# Reading a nanobody interface on KhpA, one variant at a time

Target, the RNA-binding protein KhpA from unclassified Candidatus Dependentiae (possibly one domain of it): MIKDLVEYTIKKIVEEPEKVSVIETQEGKRIVLEVRVASVDVGKVIGKEGRTIKALRNMVSALSEKDSEFLLDVVEAK

Binder, a nanobody, as the starting design: EVQLVESGGGLVQAGGSLRLSCVASGITISGRLMAWYRQPPGNERDWVATIGYRSTDYADSVKGRFTVSRDNAKNTLYLQMNSLEPEDTATYYCWDFKYDIWGQGTLVTVSS

The predicted pose of the binder on its target:
Amino acid sequence: MIKDLVEYTIKKIVEEPEKVSVIETQEGKRIVLEVRVASVDVGKVIGKEGRTIKALRNMVSALSEKDSEFLLDVVEAK
Amino acid sequence: EVQLVESGGGLVQAGGSLRLSCVASGITISGRLMAWYRQPPGNERDWVATIGYRSTDYADSVKGRFTVSRDNAKNTLYLQMNSLEPEDTATYYCWDFKYDIWGQGTLVTVSS
Repeated sequence: MIKDLVEYTIKKIVEEPEKVSVIETQEGKRIVLEVRVASVDVGKVIGKEGRTIKALRNMVSALSEKDSEFLLDVVEAK
Repeated sequence: EVQLVESGGGLVQAGGSLRLSCVASGITISGRLMAWYRQPPGNERDWVATIGYRSTDYADSVKGRFTVSRDNAKNTLYLQMNSLEPEDTATYYCWDFKYDIWGQGTLVTVSS
């Protein structure tokens, strides 16, 4: 599943991998990904120049159906 | 063609406020992950704030002072900057995650 690959990748780059979770929800033609990370790690997921989150986008696009819509949330785990 | 155009930058005294705007064309911004970055002189663009489908996030250095929002009817992303400090001086950029598109930037200078 796309969420499992995203979760695995994020766990490799953050300070607190045990707080990482990814929830995938289908809303019609839209896929909503909610990425939860520790507060200290939000900036790491986004990255300077957007580099890290862009790598995630490319991975999701490669695994997705043509014309799929993606919506993304990055949230602090509590 | 997707374009993002920032505006609202300028010179402001420390403790002051500014609201930046990012007008989008070629896309509908509703629900999209978009962000504000800033580039101090001689540095890479650093993350400031993100607005997603339902979420907002802020860099620690701006939490409580800056607010990201959007007006879907105007297709415009905003950054409200309060309690500005000289360290906030930078060129501010709007960024769209899906297309990896940056605006041209708007300069904010905070004087003491």

## The site on the target

KhpA is a small RNA-binding protein of the KH-domain family. The nanobody covers a surface built from three parts: helices that include Val42, Ile46, Ile53, Lys54 and Arg57, strands that include Val32, Leu71, Leu72, Asp73 and Glu76, and the Gly47–Gly50 loop between helices. The site is therefore a greasy patch ringed by charge, with basic residues on the helix and acidic ones along the strands.

In the starting design, binder framework residues Tyr37, Glu44, Arg45 and Trp47 hold the loop and nearby helix, CDR2 lies along the strands, and CDR3 reaches Ile53, Lys54 and Arg57. Binder residues are numbered sequentially along the chain.

Every structure and binding outcome below is a computed prediction, not a laboratory result, and whether any of these designs really binds is unknown. The starting design is the first reference; a variant replaces it only when predicted to do better.

## CDR2 along the strands, CDR3 over the helix

What happens when Thr50 to Val in CDR2 is combined with Phe97 to Glu in CDR3?

The variant is a far better predicted binder and becomes the reference, carrying both substitutions. Phe97 packs against the target's Ile53, Arg57 and Leu72; Glu97 keeps Ile53 and adds a salt bridge with Arg57. Residue 50 only grazes Ile46 before and after. The new pairing of opposite charges probably helps, though the two substitutions are not tested apart.

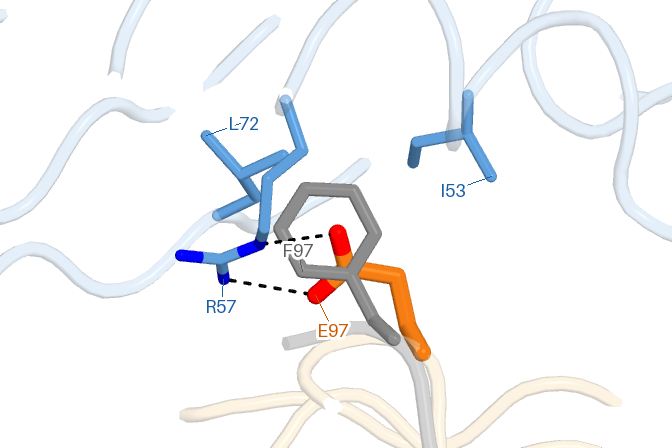
Phe97 to Glu, with the old side chain in gray, the new one in orange and the target's Ile53, Arg57 and Leu72 in blue. Only one of the repeated predictions is pictured each time, with dashes for its possible hydrogen bonds; the description keeps to bonds found in a majority of the models.

Would Gly52 to Ser in CDR2, together with Glu97 to Asn in CDR3, improve on that?

No: this is a poorer predicted binder, and the reference stands. Ser52 gains a hydrogen bond to the target's Glu76. Asn97 gives up Ile53 and the Arg57 salt bridge, hydrogen-bonding instead to Asp73 and the backbone of Val74, while the whole pose shifts. Neutral asparagine cannot replace the lost charge pairing, a likely part of the cost.

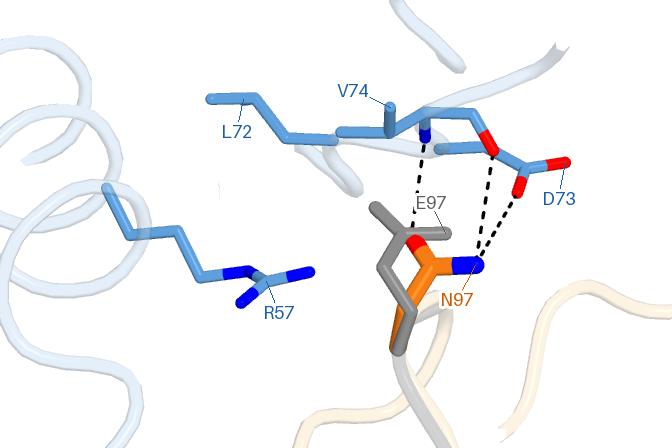
Glu97 to Asn, with the old binder laid onto the new pose, beside the target's Arg57, Leu72, Asp73 and Val74.

How does the design respond to a pair of glutamates, Tyr53 to Glu in CDR2 and Asp100 to Glu in CDR3?

The modelled interface deteriorates, so neither is kept. Tyr53 packs on the target's Val32 and Asp73, whereas Glu53 makes only slight contact with Glu76. Glu100 trades the salt bridge with Lys54 for one with Arg57, and the pose shifts. Placing an acid near acidic Glu76 in place of a packed ring is probably unfavorable.

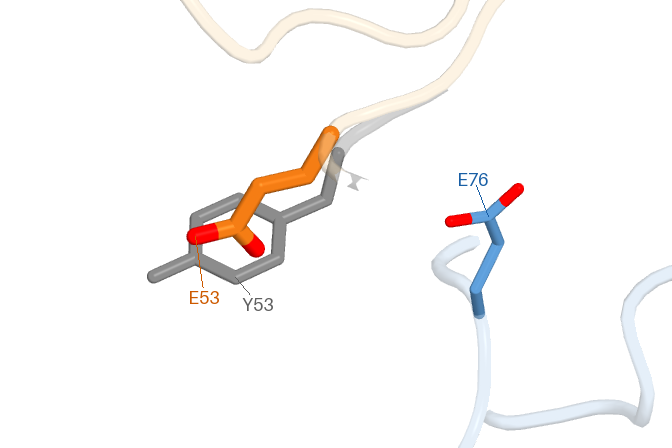
Tyr53 to Glu, with the old binder laid onto the new pose, beside the target's Glu76.

Can Tyr53 become Phe while Glu97 becomes Lys?

The prediction turns far poorer, and the reference is unchanged. The model finds no dependable placement for this variant, so it offers no new contacts to interpret. What is at stake is Tyr53's packing on the target's Val32 and Asp73, and Glu97's salt bridge with Arg57. Lysine carries the same charge as Arg57, which may contribute to the failure.

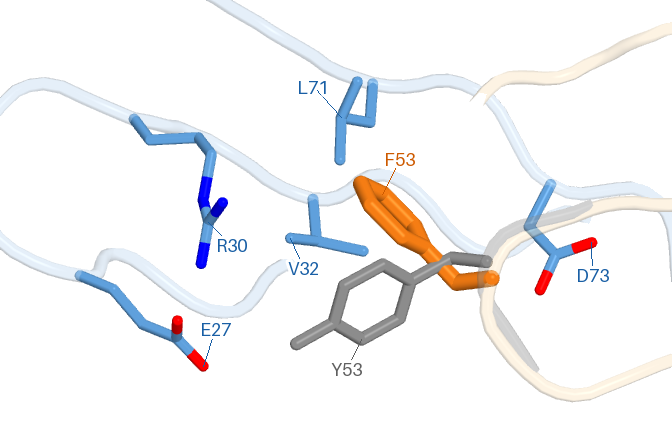
Tyr53 to Phe, with the variant laid onto the earlier design's pose, beside the target's Glu27, Arg30, Val32, Leu71 and Asp73.

Suppose Arg54 to Lys in CDR2 accompanies Glu97 to Asn: does the gentler change at 54 alter the picture?

This variant too is a poorer predicted binder and is set aside. The backbone hydrogen bond from residue 54 moves from the target's Asp73 to Glu76. Asn97 again loses Ile53 and the Arg57 salt bridge, now packing on Val74, and the pose shifts. Since lysine keeps arginine's positive charge, the lost charge at 97 is the likelier contributor, but the pair leaves this open.

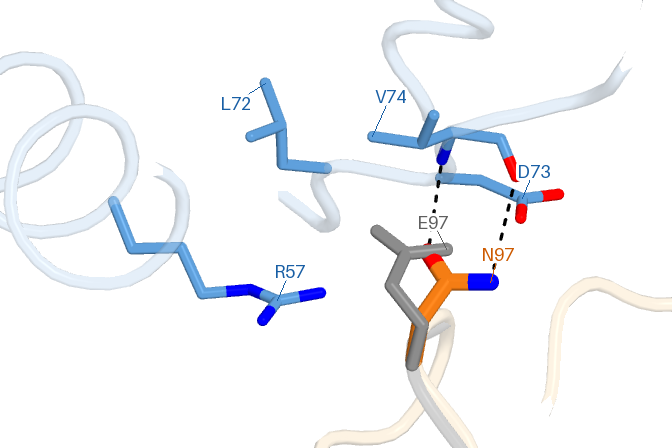
Glu97 to Asn, with the old binder laid onto the new pose, beside the target's Arg57, Leu72, Asp73 and Val74.

What do two larger CDR2 side chains do, Ser55 to Ile and Asp57 to Glu?

They make a far poorer predicted binder, and neither is carried forward. Ser55 hydrogen-bonds to the target's Asp73 and to the backbone of Val74; Ile55 packs over Asp73, Val74 and Val75 instead. Glu57 gains a hydrogen bond to the backbone of Glu76 but stays close to that residue's like charge. Isoleucine's side chain cannot hydrogen-bond, so the loss at 55 probably matters.

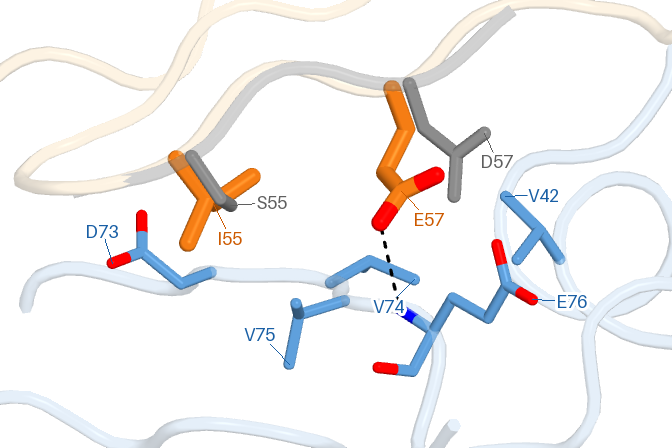
Ser55 to Ile and Asp57 to Glu, beside the target's Val42, Asp73, Val74, Val75 and Glu76.

And two smaller ones, Tyr53 to Ser in CDR2 with Glu97 to Asp in CDR3?

Again the modelled interface deteriorates greatly, leaving the reference in place. Ser53 hydrogen-bonds to the target's Asp73 but loses Val32. Asp97 retains the salt bridge with Arg57 but loses Ile53, and neighboring Ser55 drops its hydrogen bonds to Asp73 and Val74. The charge survives, so the likelier problem is the packing given up by shorter side chains.

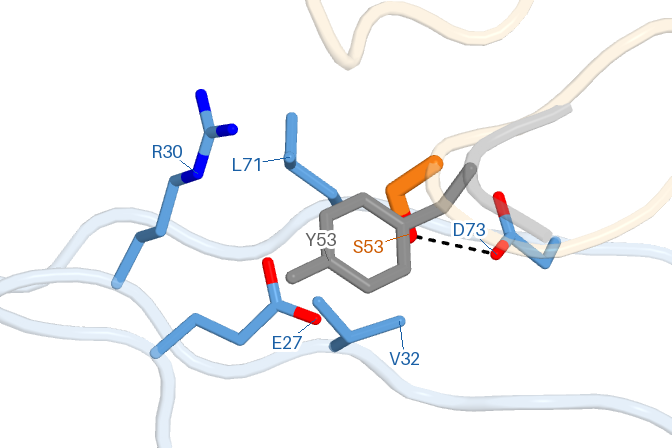
Tyr53 to Ser, beside the target's Glu27, Arg30, Val32, Leu71 and Asp73.

## The center of CDR2 and its neighbors

Does CDR2 gain or lose from Val50 to Leu plus Tyr53 to Pro?

It gains: the variant is a better predicted binder, and both substitutions enter the reference. Leu50 now packs on the target's Ile46, which Val50 merely grazed. Pro53 packs on Leu71 and Asp73, where Tyr53 used Val32 and Asp73. The larger nonpolar side chain at 50 plausibly helps, although the share due to proline is unknown.

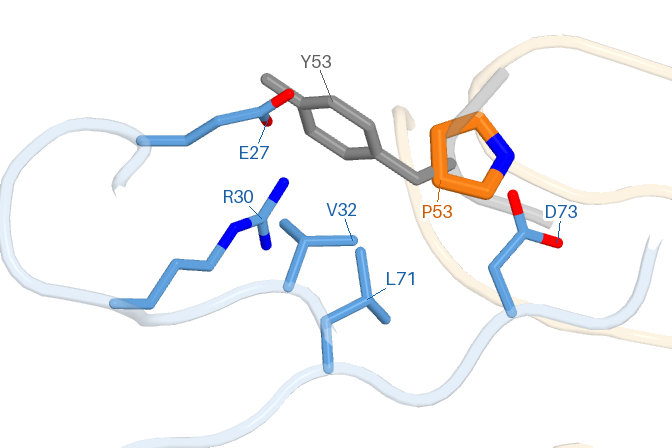
Tyr53 to Pro, beside the target's Glu27, Arg30, Val32, Leu71 and Asp73.

Is there a further change to be had from two phenylalanines, Leu50 to Phe in CDR2 and Trp95 to Phe in CDR3?

The modelled interface improves once more, and both join the reference. Phe50 extends the contact with the target's Ile46 to Val42 and Val74, while Phe95 keeps the same partners as Trp95, Gly50 and Ile53. Pro53 also picks up Val32 and Leu72. Broader nonpolar packing at 50 is a reasonable explanation, though the substitutions arrive together.

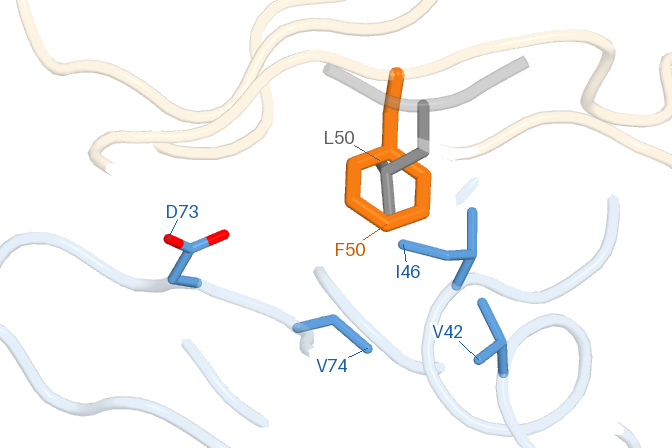
Leu50 to Phe, beside the target's Val42, Ile46, Asp73 and Val74.

What if Asp57 to Glu is paired with a return to phenylalanine at 97, Glu97 to Phe?

This is a far poorer predicted binder, and the reference keeps Asp57 and Glu97. No trustworthy pose emerges, so the variant's contacts cannot be read. In the reference, Glu97 packs on the target's Ile53 and Leu72 and pairs with Arg57; Asp57 packs on Glu76 despite the like charge. Phenylalanine cannot form the salt bridge, a probable part of the loss.

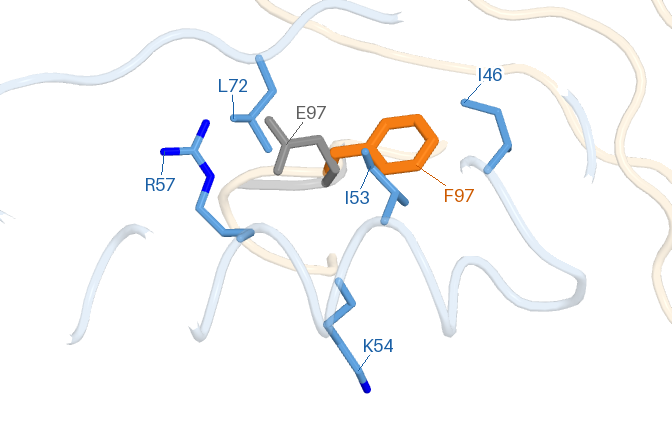
Glu97 to Phe, with the variant laid onto the earlier design's pose, beside the target's Ile46, Ile53, Lys54, Arg57 and Leu72.

## Leu33, Ser55 and the turns around them

Can CDR1 and CDR3 take larger rings, with Leu33 to Trp and Asp100 to Tyr?

The prediction is far poorer, and both original residues stay. The model cannot place this variant reliably. Leu33 packs on the target's Leu72 and Asp73, and Asp100 forms a salt bridge with Lys54. Tyrosine lacks the negative charge needed for that bridge, which may account for some of the damage.

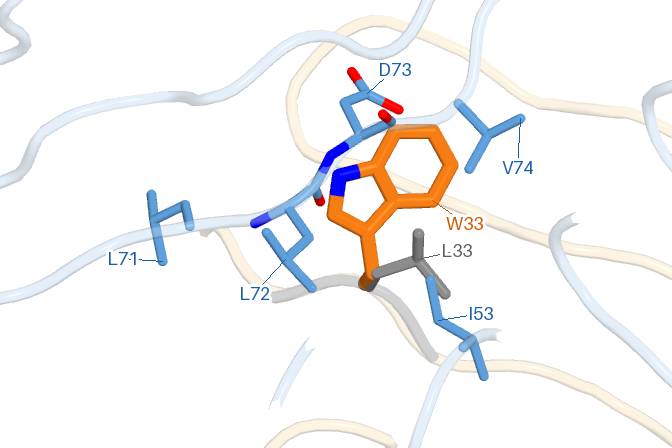
Leu33 to Trp, with the variant laid onto the earlier design's pose, beside the target's Ile53, Leu71, Leu72, Asp73 and Val74.

What follows from restoring the starting residues in CDR2, Phe50 to Thr and Pro53 to Tyr?

A poorer predicted binder follows, so Phe50 and Pro53 remain. Thr50 only grazes the target's Ile46, losing Val42 and Val74. Tyr53 gains a hydrogen bond to Glu27 and still packs on Val32 and Leu71. Those polar gains evidently do not compensate in the model; the small, polar threonine's lost packing is a likely reason.

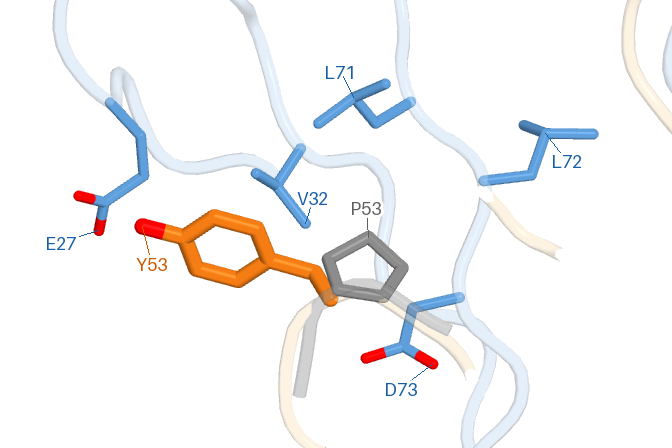
Pro53 to Tyr, beside the target's Glu27, Val32, Leu71, Leu72 and Asp73.

How much trimming do Ser55 to Ala in CDR2 and Asp100 to Thr in CDR3 allow?

Very little, it seems: the variant is a far poorer predicted binder and is not adopted. It has no pose firm enough to interpret. Ser55 hydrogen-bonds to the target's Asp73 and the backbone of Val74, and Asp100 pairs with Lys54. Alanine's side chain cannot hydrogen-bond and threonine has no charge, so both anchors are probably weakened.

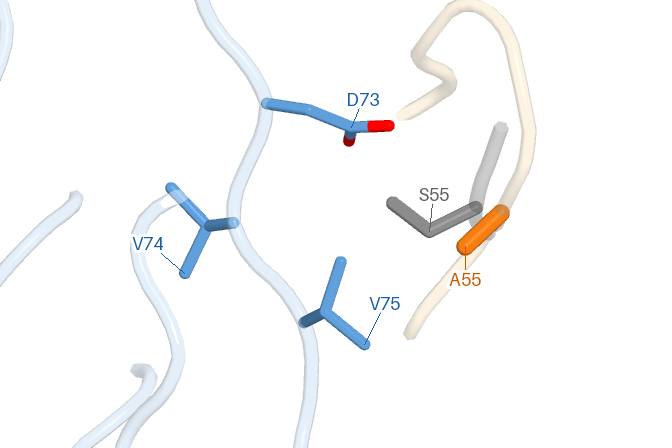
Ser55 to Ala, with the variant laid onto the earlier design's pose, beside the target's Asp73, Val74 and Val75.

Would polar alternatives serve, Leu33 to Asn in CDR1 with Ser55 to Thr in CDR2?

The modelled interface deteriorates greatly, and the reference holds. The binder adopts a different pose: Asn33 packs on the target's Ile46 and hydrogen-bonds to the backbone of Val74, while Thr55 merely touches Ser39. Threonine keeps a hydroxyl, so having one at 55 is not enough here. Replacing nonpolar Leu33 with a polar residue may favor the change of pose.

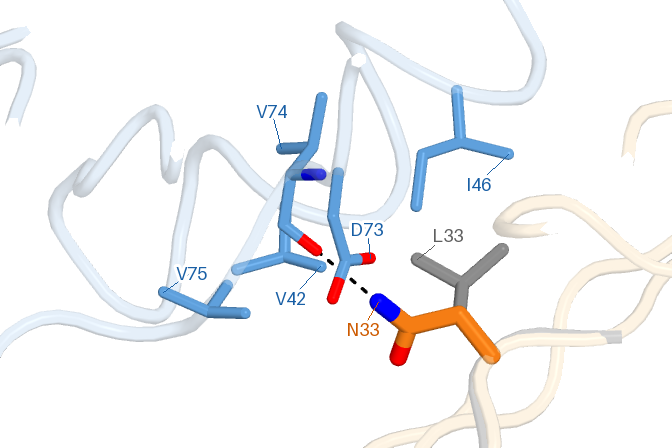
Leu33 to Asn, with the old binder laid onto the new pose, beside the target's Val42, Ile46, Asp73, Val74 and Val75.

What do side chains add at two glycines, Gly31 to Trp in CDR1 and Gly52 to Thr in CDR2?

They yield a far poorer predicted binder, so both glycines stay. Trp31 packs on the target's Leu71, and Thr52 packs on and hydrogen-bonds to Asp73. Yet Leu33 loses Leu72 and Asp73, and Pro53 loses Val32. The added bulk may disturb these neighbors, though the contacts alone do not fully explain so large a drop.

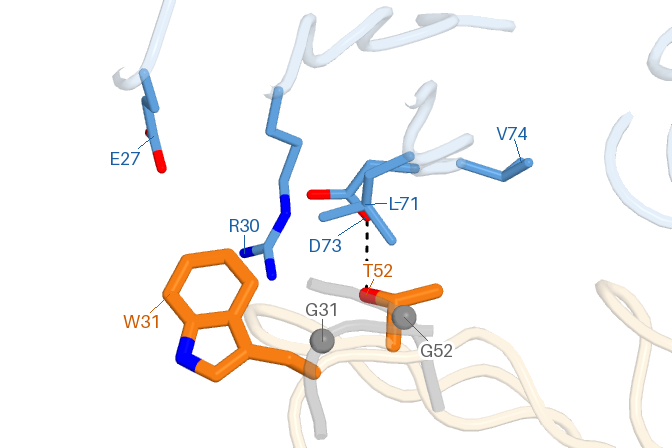
Gly31 to Trp and Gly52 to Thr, beside the target's Glu27, Arg30, Leu71, Asp73 and Val74.

Does CDR2 accept more nonpolar surface through Pro53 to Met and Ser55 to Phe?

It does not: the prediction is far poorer, and the reference is retained. In a different pose, Met53 packs on the target's Glu76 and Phe55 on Val42 and Gly43. The contacts of Pro53 with Val32, Leu71 and Leu72 are gone, as are Ser55's with Asp73 and Val74. Phenylalanine cannot supply serine's side-chain hydrogen bonds, a plausible contributor.

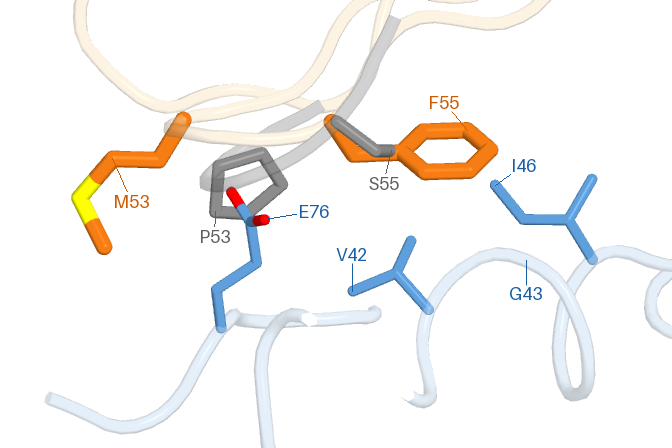
Pro53 to Met and Ser55 to Phe, with the old binder laid onto the new pose, beside the target's Val42, Gly43, Ile46 and Glu76.

The overall best is thus the reference with Phe50, Pro53, Phe95 and Glu97, a far better predicted binder than the starting design: EVQLVESGGGLVQAGGSLRLSCVASGITISGRLMAWYRQPPGNERDWVAFIGPRSTDYADSVKGRFTVSRDNAKNTLYLQMNSLEPEDTATYYCFDEKYDIWGQGTLVTVSS

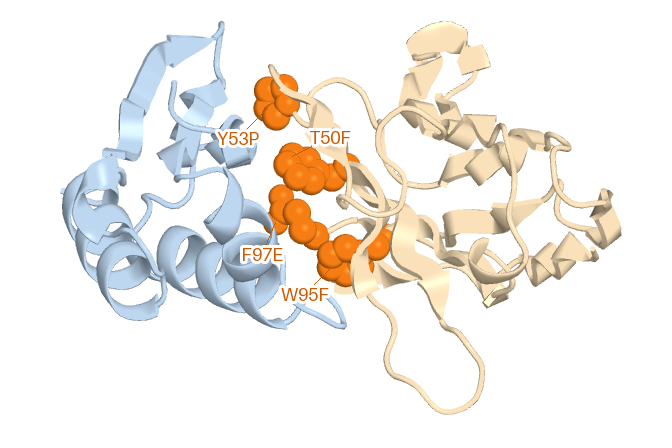
The whole final complex, with the target in pale blue, the binder in pale orange and the side chains that differ from the start as orange spheres.

## What this target wants from a binder

The predictions favor a nonpolar center. At binder position 50, a large nonpolar side chain, phenylalanine at best, suits the target's Val42, Ile46 and Val74; threonine gives little contact. Leu33 suits Leu72, and both replacements, Trp and Asn, come with large losses. Pro53 appears in the best design, but its own contribution is never isolated.

Around that center, charge should be matched. Glu97 answers the target's Arg57 while packing on Ile53; Asn, Lys, Asp and Phe all appear in poorer variants, so charge and reach both seem to matter. Asp100 pairs with Lys54, and every replacement tried there accompanies a loss. Lengthening Asp57, close to the like charge of Glu76, is also disfavored in both pairings.

Ser55 looks demanding: Ile, Ala, Thr and Phe all appear in far poorer variants, consistent with a need for a small side chain that hydrogen-bonds to Asp73 and Val74. Bulk at Gly31 and Gly52 is best avoided. The framework contacts, including Arg45 with Glu49 and Trp47 with Val42 and Ile46, persist in the best design but are never varied, so their importance is inferred from contacts alone. Because every variant combines two substitutions, these remain preferences of the model rather than proven rules for single residues.